Substitutions in a minibinder against an N-acetyltransferase domain-containing protein

The starting design was a 64-residue minibinder that laid two helices against a largely helical surface of its target, an N-acetyltransferase domain-containing protein from Enterobacteriaceae. All structures and outcomes here were computed from models of the interface, not measured.

Target sequence: MDDLTIEILTDDADYDLQRFDCGEEALNLFLTTHLVRQHRNKILRAYILCRNTPERQVLGYYTLCGSCFERAALPSKSKQKKIPYKNIPSVTLGRLAIDRSLQGQGWGATLVAHAMNVVWSASLAVGIHGLFVEALNEKAHTFYKSLGFIPLVGENENALFFPTKSIELLFTQSD

Starting design: MSVFEKLTEEEQLKEAKYRLKLIKEKADDEEDKERTRKLLFQVFKDIQGLSDEEVKELFKKAEQ

Predicted starting complex, target first:
Amino acid sequence: MDDLTIEILTDDADYDLQRFDCGEEALNLFLTTHLVRQHRNKILRAYILCRNTPERQVLGYYTLCGSCFERAALPSKSKQKKIPYKNIPSVTLGRLAIDRSLQGQGWGATLVAHAMNVVWSASLAVGIHGLFVEALNEKAHTFYKSLGFIPLVGENENALFFPTKSIELLFTQSD
Amino acid sequence: MSVFEKLTEEEQLKEAKYRLKLIKEKADDEEDKERTRKLLFQVFKDIQGLSDEEVKELFKKAEQ
């Protein structure tokens, strides 16, 4: 496997977007038609998994944006009581896609872990209670659950959440 | 050191010991502890390239 890197989308870089195919047409089209513009406009921050070669073939991506969700969506009443606001400040993992050539090799979990590290860093400057994601389908829901995300309840039953306190335990620097 | 780095076997054990201790001491409750431990397990598999059995053995050693 060639040397791969994960980097924030760089406006000047010549990414090869055209060969990307994750098996979901909407996610393929988002990469080619919306992602760069929305990143430039600060609507989201895009992170790219690509080959470390001059052509910079894109093999995966994810997006992050600031968001909130209702406290009532938490399944635990005791955890709800710890939050003094109706809306919980969070970061949304908006989209995550891996090229078919890399699927089944753990790159999805790697991108989620990378996103959590970004969320941890951001949480040092602003209040972020955790990482929020809406699963597009049952396969995605199972994937996020397997990583320890908490399924939410109510209107957000397809959504899942991973707390910043749990992220902290994994990503603070060890000696 | 960080699980995002390529680690030697000795460094993997040191990292696992540190993180499992931190989870045990600082997680809010048993559900949070289990959730965080589960993600740590998956990170060792996918980032360090270990098999399920190798991670199970690593965690066993780390908790002794």
């Amino acid at each position: 496997m060639d040397d791969l890197t994960i980097e924030i989308l760089t406006d000047d870089a010549d990414y090869d977007l055209q060969r990307f195919d994750c098996g979901e047409e909407a996610l393929n089209l988002f990469l080619t038609t919306h992602l760069v513009r929305q990143h430039r406009n600060k609507i989201l921050r895009a992170y790219i998994l690509c080959r470390n070669t001059p052509e910079r073939q894109v093999l995966g991506y994810y997006t992050l944006c600031g968001s909130c969700f209702e406290r009532a969506a938490l399944p635990s009443k005791s955890k709800q009581k710890k939050i003094p606001y109706k809306n919980i400040p969070s970061v949304t993992l908006g989209r995550l896609a891996i090229d078919r050539s890399l699927q089944g090799q753990g790159w999805g979990a790697t991108l989620v872990a990378h996103a959590m590290n970004v969320v941890w860093s951001a949480s040092l400057a602003v209040g972020i209670h955790g990482l929020f994601v809406e699963a597009l389908n049952e396969k995605a829901h199972t994937f996020y659950k397997s990583l320890g995300f908490i399924p939410l309840v109510g209107e957000n039953e397809n959504a899942l959440f991973f707390p910043t306190k749990s992220i902290e335990l994994l990503f603070t620097q060890s000696d | 050191m960080s699980v995002f780095e390529k680690l030697t076997e000795e460094e993997q054990l040191k990292e696992a010991k540190y993180r499992l201790k931190l989870i045990k001491e600082k997680a809010d409750d048993e559900e949070d502890k289990e959730r965080t431990r589960k993600l740590l397990f998956q990170v060792f598999k996918d980032i360090q390239g270990l098999s399920d059995e190798e991670v199970k053995e690593l965690f066993k050693k780390a908790e002794q």

The binder's second helix placed Leu39 among the target's hydrophobic Met116, Leu147, Phe162 and Leu170. Its first helix followed the target's C-terminal stretch, from Leu169 to Ser174, while binder Phe4 rested on target Ala113, His114, Asn117 and Phe171. Near the turn between the helices, binder Asp29 and Asp32 both formed salt bridges with target Lys79.

The first step, R35K in the second helix, gave a large predicted loss. Arg35 had lain against target Gly148, Ile150 and Phe162 and hydrogen-bonded to the Gly148 backbone. Lysine kept the charge, yet the variant could not be placed reliably, suggesting that positive charge alone was not what mattered here.

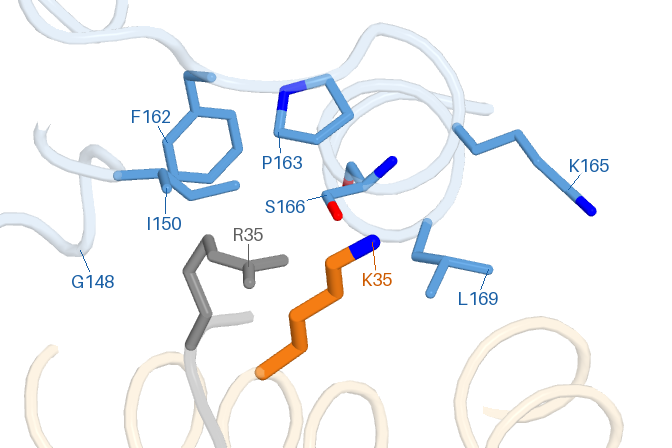
R35K overlaid on the earlier pose near target Gly148, Ile150 and Phe162, with the old side chain gray, the new one orange and target residues blue. In every panel, a dashed line is a polar contact in that particular model; the text counts only contacts that most of the models share.

L39F, in the middle of that helix, gave a large predicted gain. Phenylalanine kept all of leucine's partners and also reached target Val112, Ala113 and Phe171, so the larger ring probably filled this hydrophobic pocket more completely. This variant became the current lead.

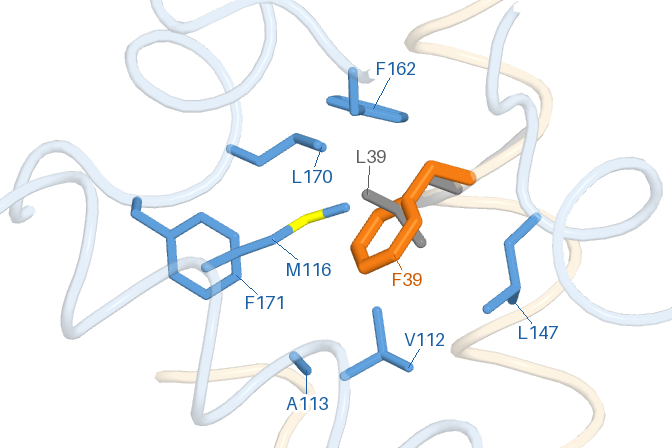
L39F among target Val112, Ala113, Met116, Leu147, Phe162, Leu170 and Phe171.

A27T, in the connecting loop, left predicted binding about the same. Both side chains only grazed target Leu169. Elsewhere, hydrogen bonds to target Ser166 appeared while salt bridges from binder Asp28 and Asp32 disappeared, perhaps an even trade. The substitution was not kept.

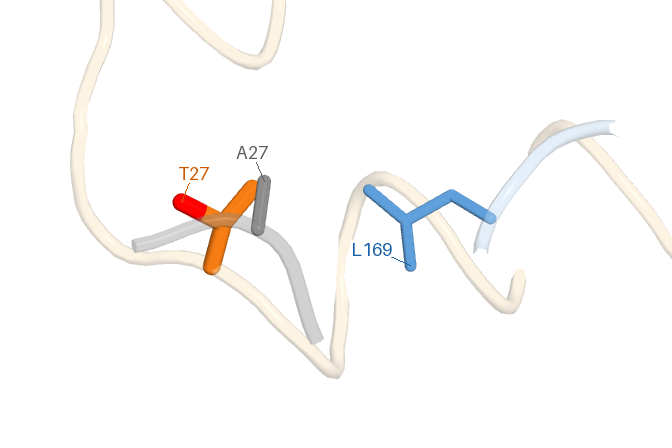
A27T beside target Leu169.

With D29K, in the same loop, the design was predicted to bind far worse. Asp29 had paired with target Lys79, and reversing its charge presumably turned attraction into repulsion, though no dependable pose emerged to show it.

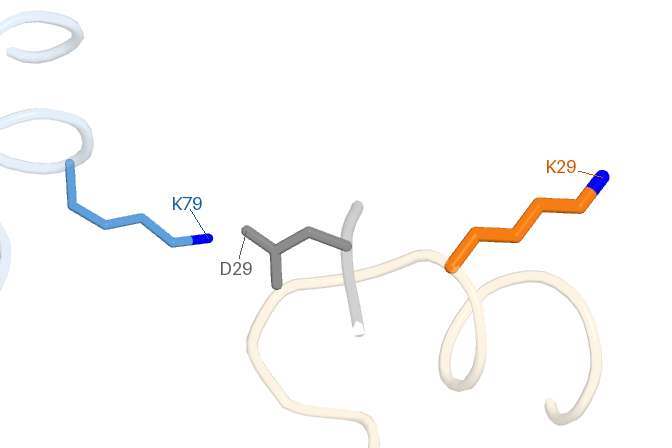
D29K overlaid on the earlier pose beside target Lys79.

D29A also brought a large predicted loss, with the binder's placement uncertain. Alanine could not repel target Lys79, so simply removing the acidic partner appeared to be enough to do the damage.

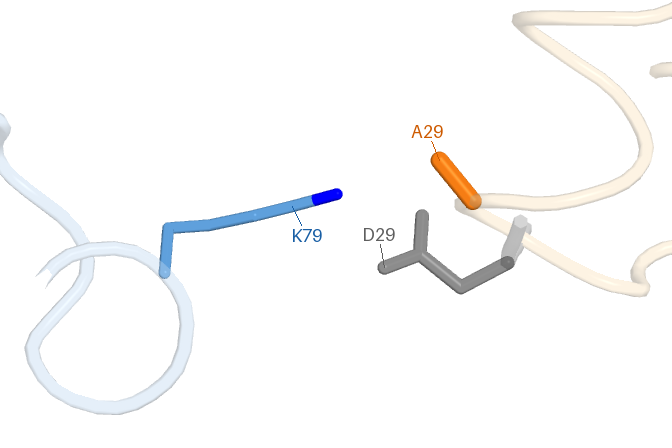
D29A and target Lys79, drawn on the earlier pose.

The next step combined R35V and F39M and was predicted to bind far worse. It replaced both the arginine lying along target Ile150 and Phe162 and the ring in the pocket. No trustworthy pose resulted, and the loss could not be divided between the substitutions.

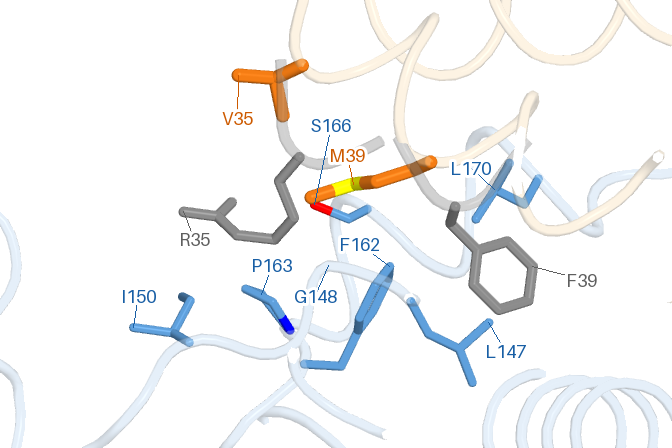
R35V and F39M overlaid on the earlier pose near target Leu147, Ile150, Phe162 and Leu170.

D29W produced a large predicted loss. Tryptophan offered ample surface but no charge to pair with target Lys79, and the binder found no convincing position. Bulk apparently could not stand in for the salt bridge.

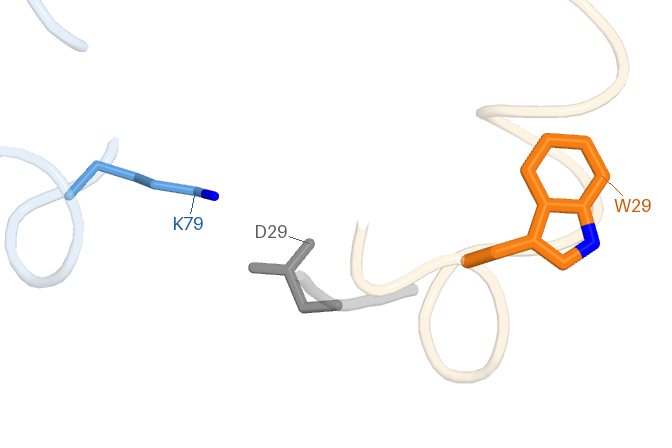
D29W on the earlier pose, next to target Lys79.

D32N, early in the second helix, was predicted to bind far worse. Asparagine nearly matched aspartate in shape but lacked its charge, pointing to the salt bridge with target Lys79 as important in this lead. Without a reliable pose, that reading remained tentative.

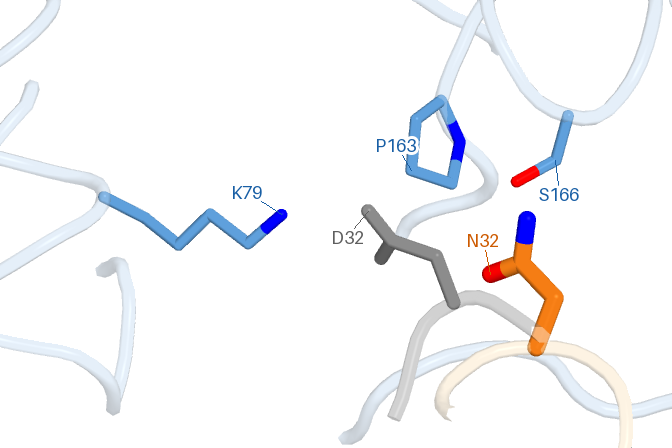
D32N overlaid on the earlier pose near target Lys79, Pro163 and Ser166.

R35N alone caused a large predicted loss. The shorter side chain probably could not cover target Ile150 and Phe162 as arginine had, and this particular lead may have depended on that packing. The new contacts were too uncertain to read.

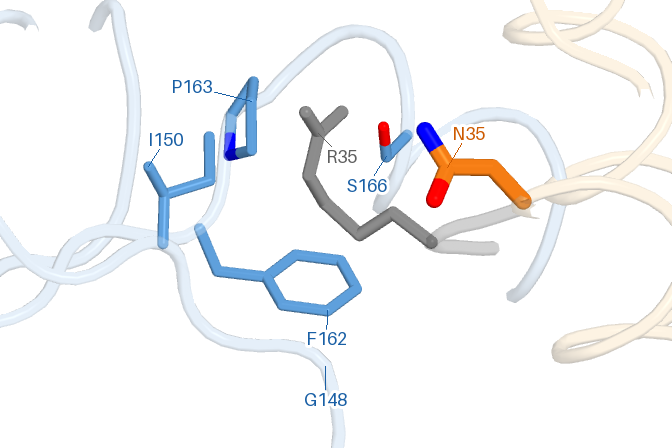
R35N on the earlier pose, with target Gly148, Ile150 and Phe162.

Pairing A27M with D29G led to a large predicted loss and no settled pose. Ala27 had hardly met target Leu169, whereas Asp29 had held target Lys79. Losing the aspartate fitted the earlier results, although methionine or glycine's flexibility could also have contributed.

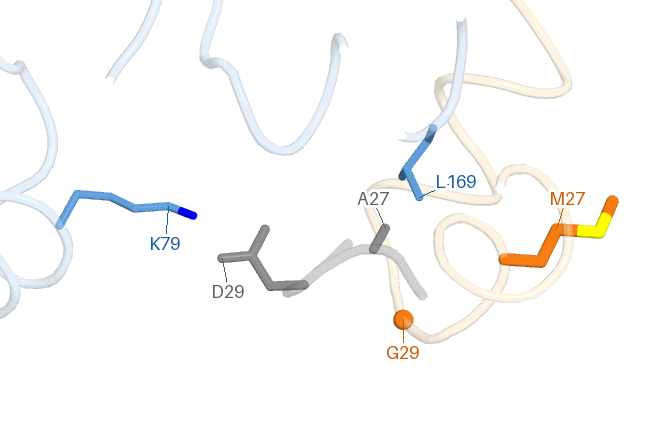
A27M and D29G overlaid on the earlier pose near target Leu169 and Lys79.

D46N, toward the far end of the second helix, was predicted to bind better. Both residues lay against target Gly106 and Ala109, so the contacts did not explain the gain. A neutral amide may have been easier to bury against this uncharged patch. The current lead now carried L39F and D46N.

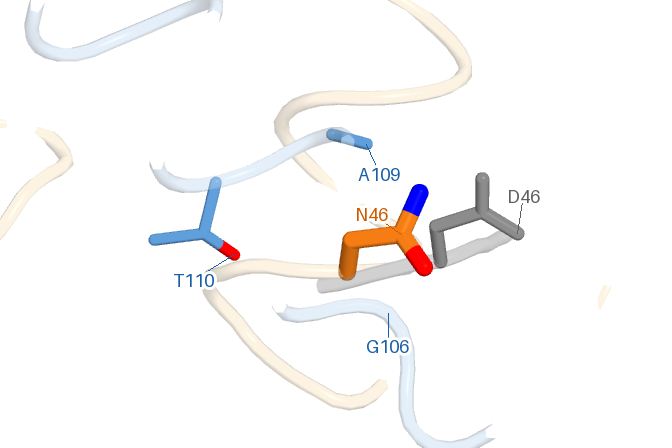
D46N beside target Gly106, Ala109 and Thr110.

L40W, next to the pocket-filling residue, gave a large predicted loss. Tryptophan touched target Leu170 as leucine had, but binder Phe4 lost target His114 and Asn117, and binder Glu15 lost its hydrogen bond to target Ser174. Despite some new contacts elsewhere, the bulky ring seemed to disturb the wider fit.

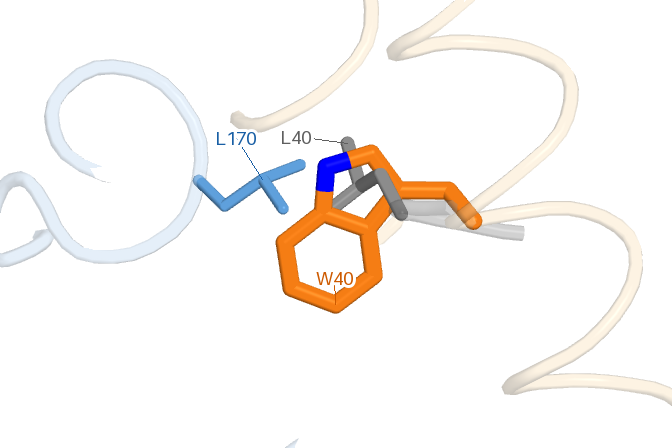
L40W against target Leu170.

R35N together with V43I yielded a predicted gain. Asn35 still touched target Gly148 but gave up arginine's backbone hydrogen bond and its contacts with Ile150 and Phe162. Farther along the second helix, Ile43 brushed target Leu170 and Phe171, where valine had made no steady contact. These changes did not readily explain the result. Since R35N had been costly before, Ile43, the Asn46 now present, or both may have made it tolerable. Both substitutions joined the current lead.

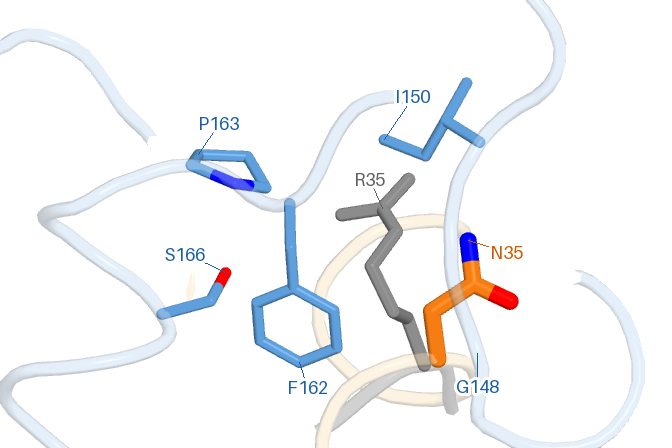
R35N near target Gly148, Ile150 and Phe162.

D32A made no appreciable difference to predicted binding and was not retained. Alanine lost the salt bridge to target Lys79 and only skimmed target Ser166, but binder Glu31 took up the lysine. That replacement may explain the contrast with D32N, which had been tried on an earlier lead.

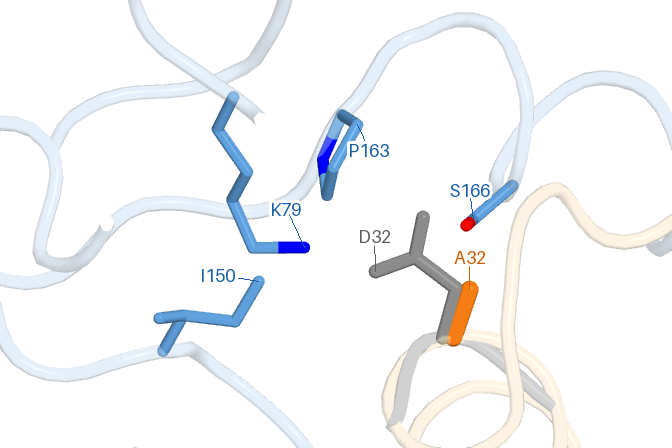
D32A with target Lys79, Ile150, Pro163 and Ser166.

Predicted binding was also essentially unchanged by K14A, in the first helix. Neither side chain made a lasting contact with the target, and the current lead kept its lysine.

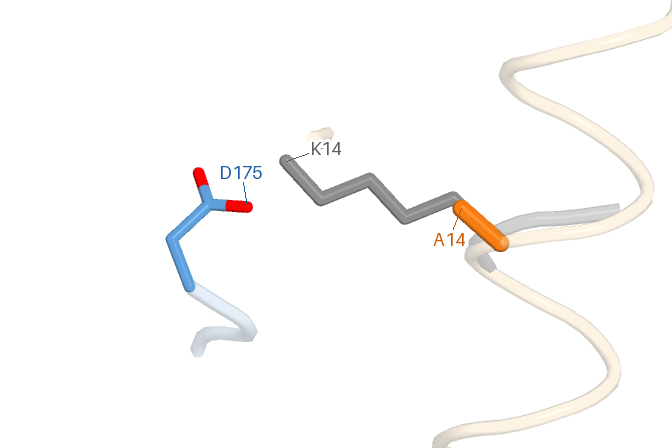
K14A shown with target Asp175.

A step combining N35F and L40I was predicted to bind far worse. Phe35 spread from target Gly148 onto Ser146 and Leu147, while Ile40 stayed on target Leu170. However, binder Asp28 and Asp29 lost their salt bridges to target Lys82 and Lys79, respectively. The added packing may have come at the loop's expense, though neither substitution could be singled out.

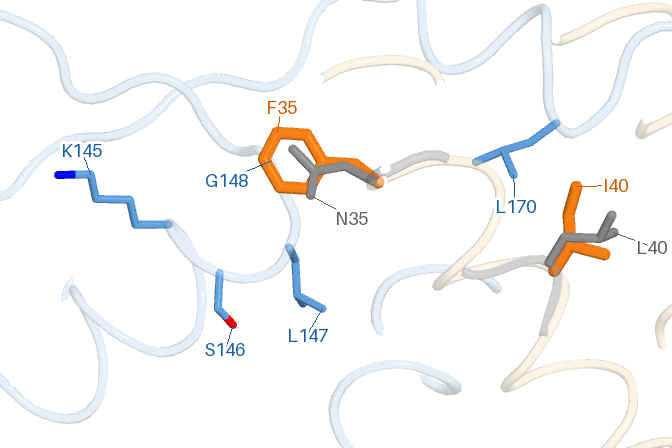
N35F and L40I near target Ser146, Leu147, Gly148 and Leu170, with the old binder overlaid on the new pose.

D28I, in the loop, came out about level in predicted binding. Aspartate's salt bridges to target Lys82 and Lys165 gave way to isoleucine packing against Pro163 and Lys165, and binder Glu31 gained a bridge to target Lys79. The exchanges apparently balanced, and Asp28 stayed.

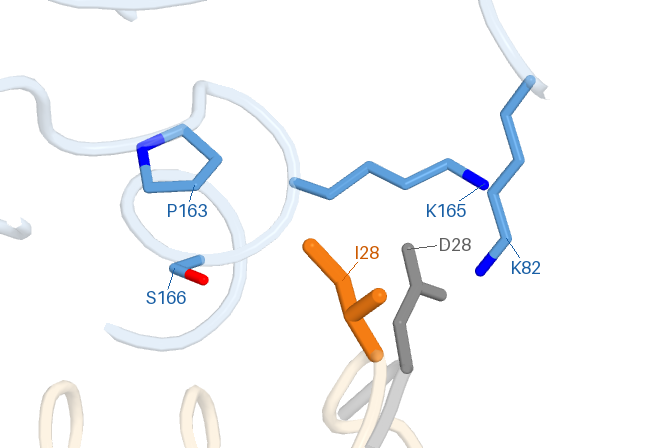
D28I among target Lys82, Pro163, Lys165 and Ser166.

D32K was predicted to bind worse. In place of the bridge to target Lys79, the new lysine hydrogen-bonded to target Ser166 and leaned on Leu169. The binder shifted, and its Asp28 lost both salt bridges, plausibly because a positive charge sat poorly beside this lysine-rich surface.

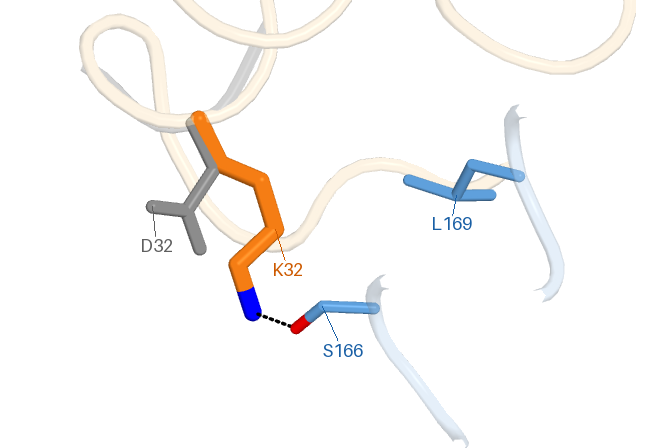
D32K near target Ser166 and Leu169, with the old binder overlaid on the new pose.

The best design overall carried R35N, L39F, V43I and D46N. It had a confidently modelled interface and was predicted to bind far better than the start.

Final design: MSVFEKLTEEEQLKEAKYRLKLIKEKADDEEDKENTRKFLFQIFKNIQGLSDEEVKELFKKAEQ

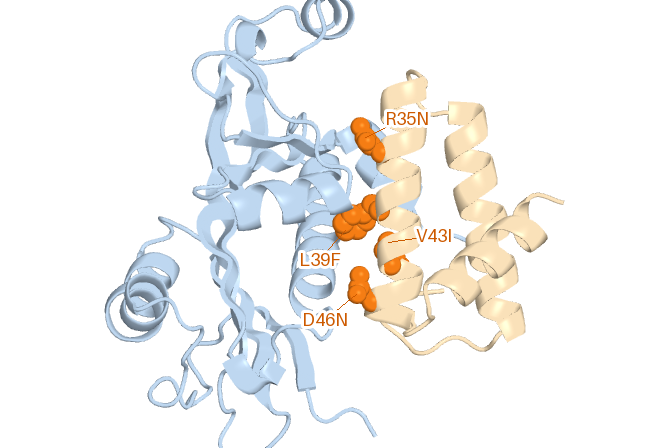
The whole final complex, with the target pale blue, the binder pale orange and side chains that differ from the start as orange spheres.

The predictions favored a binder with phenylalanine at position 39, filling the target pocket around Met116, Leu147, Phe162 and Leu170, and aspartate at 29, facing target Lys79. Acidic residues at binder positions 28 and 32 suited the target's lysines but were dispensable in variants where Glu31 engaged Lys79. Neutral asparagine was preferred to aspartate at 46. Position 35 depended on context, favoring arginine in the earlier designs and accepting asparagine alongside Ile43 and Asn46. Binder Phe4, Arg19 and Thr36 supplied further contacts but were never varied. The changes to avoid, on these predictions, were removing the charge at 29, adding a positive charge at 32, putting tryptophan in place of leucine at 40, and combining phenylalanine at 35 with isoleucine at 40.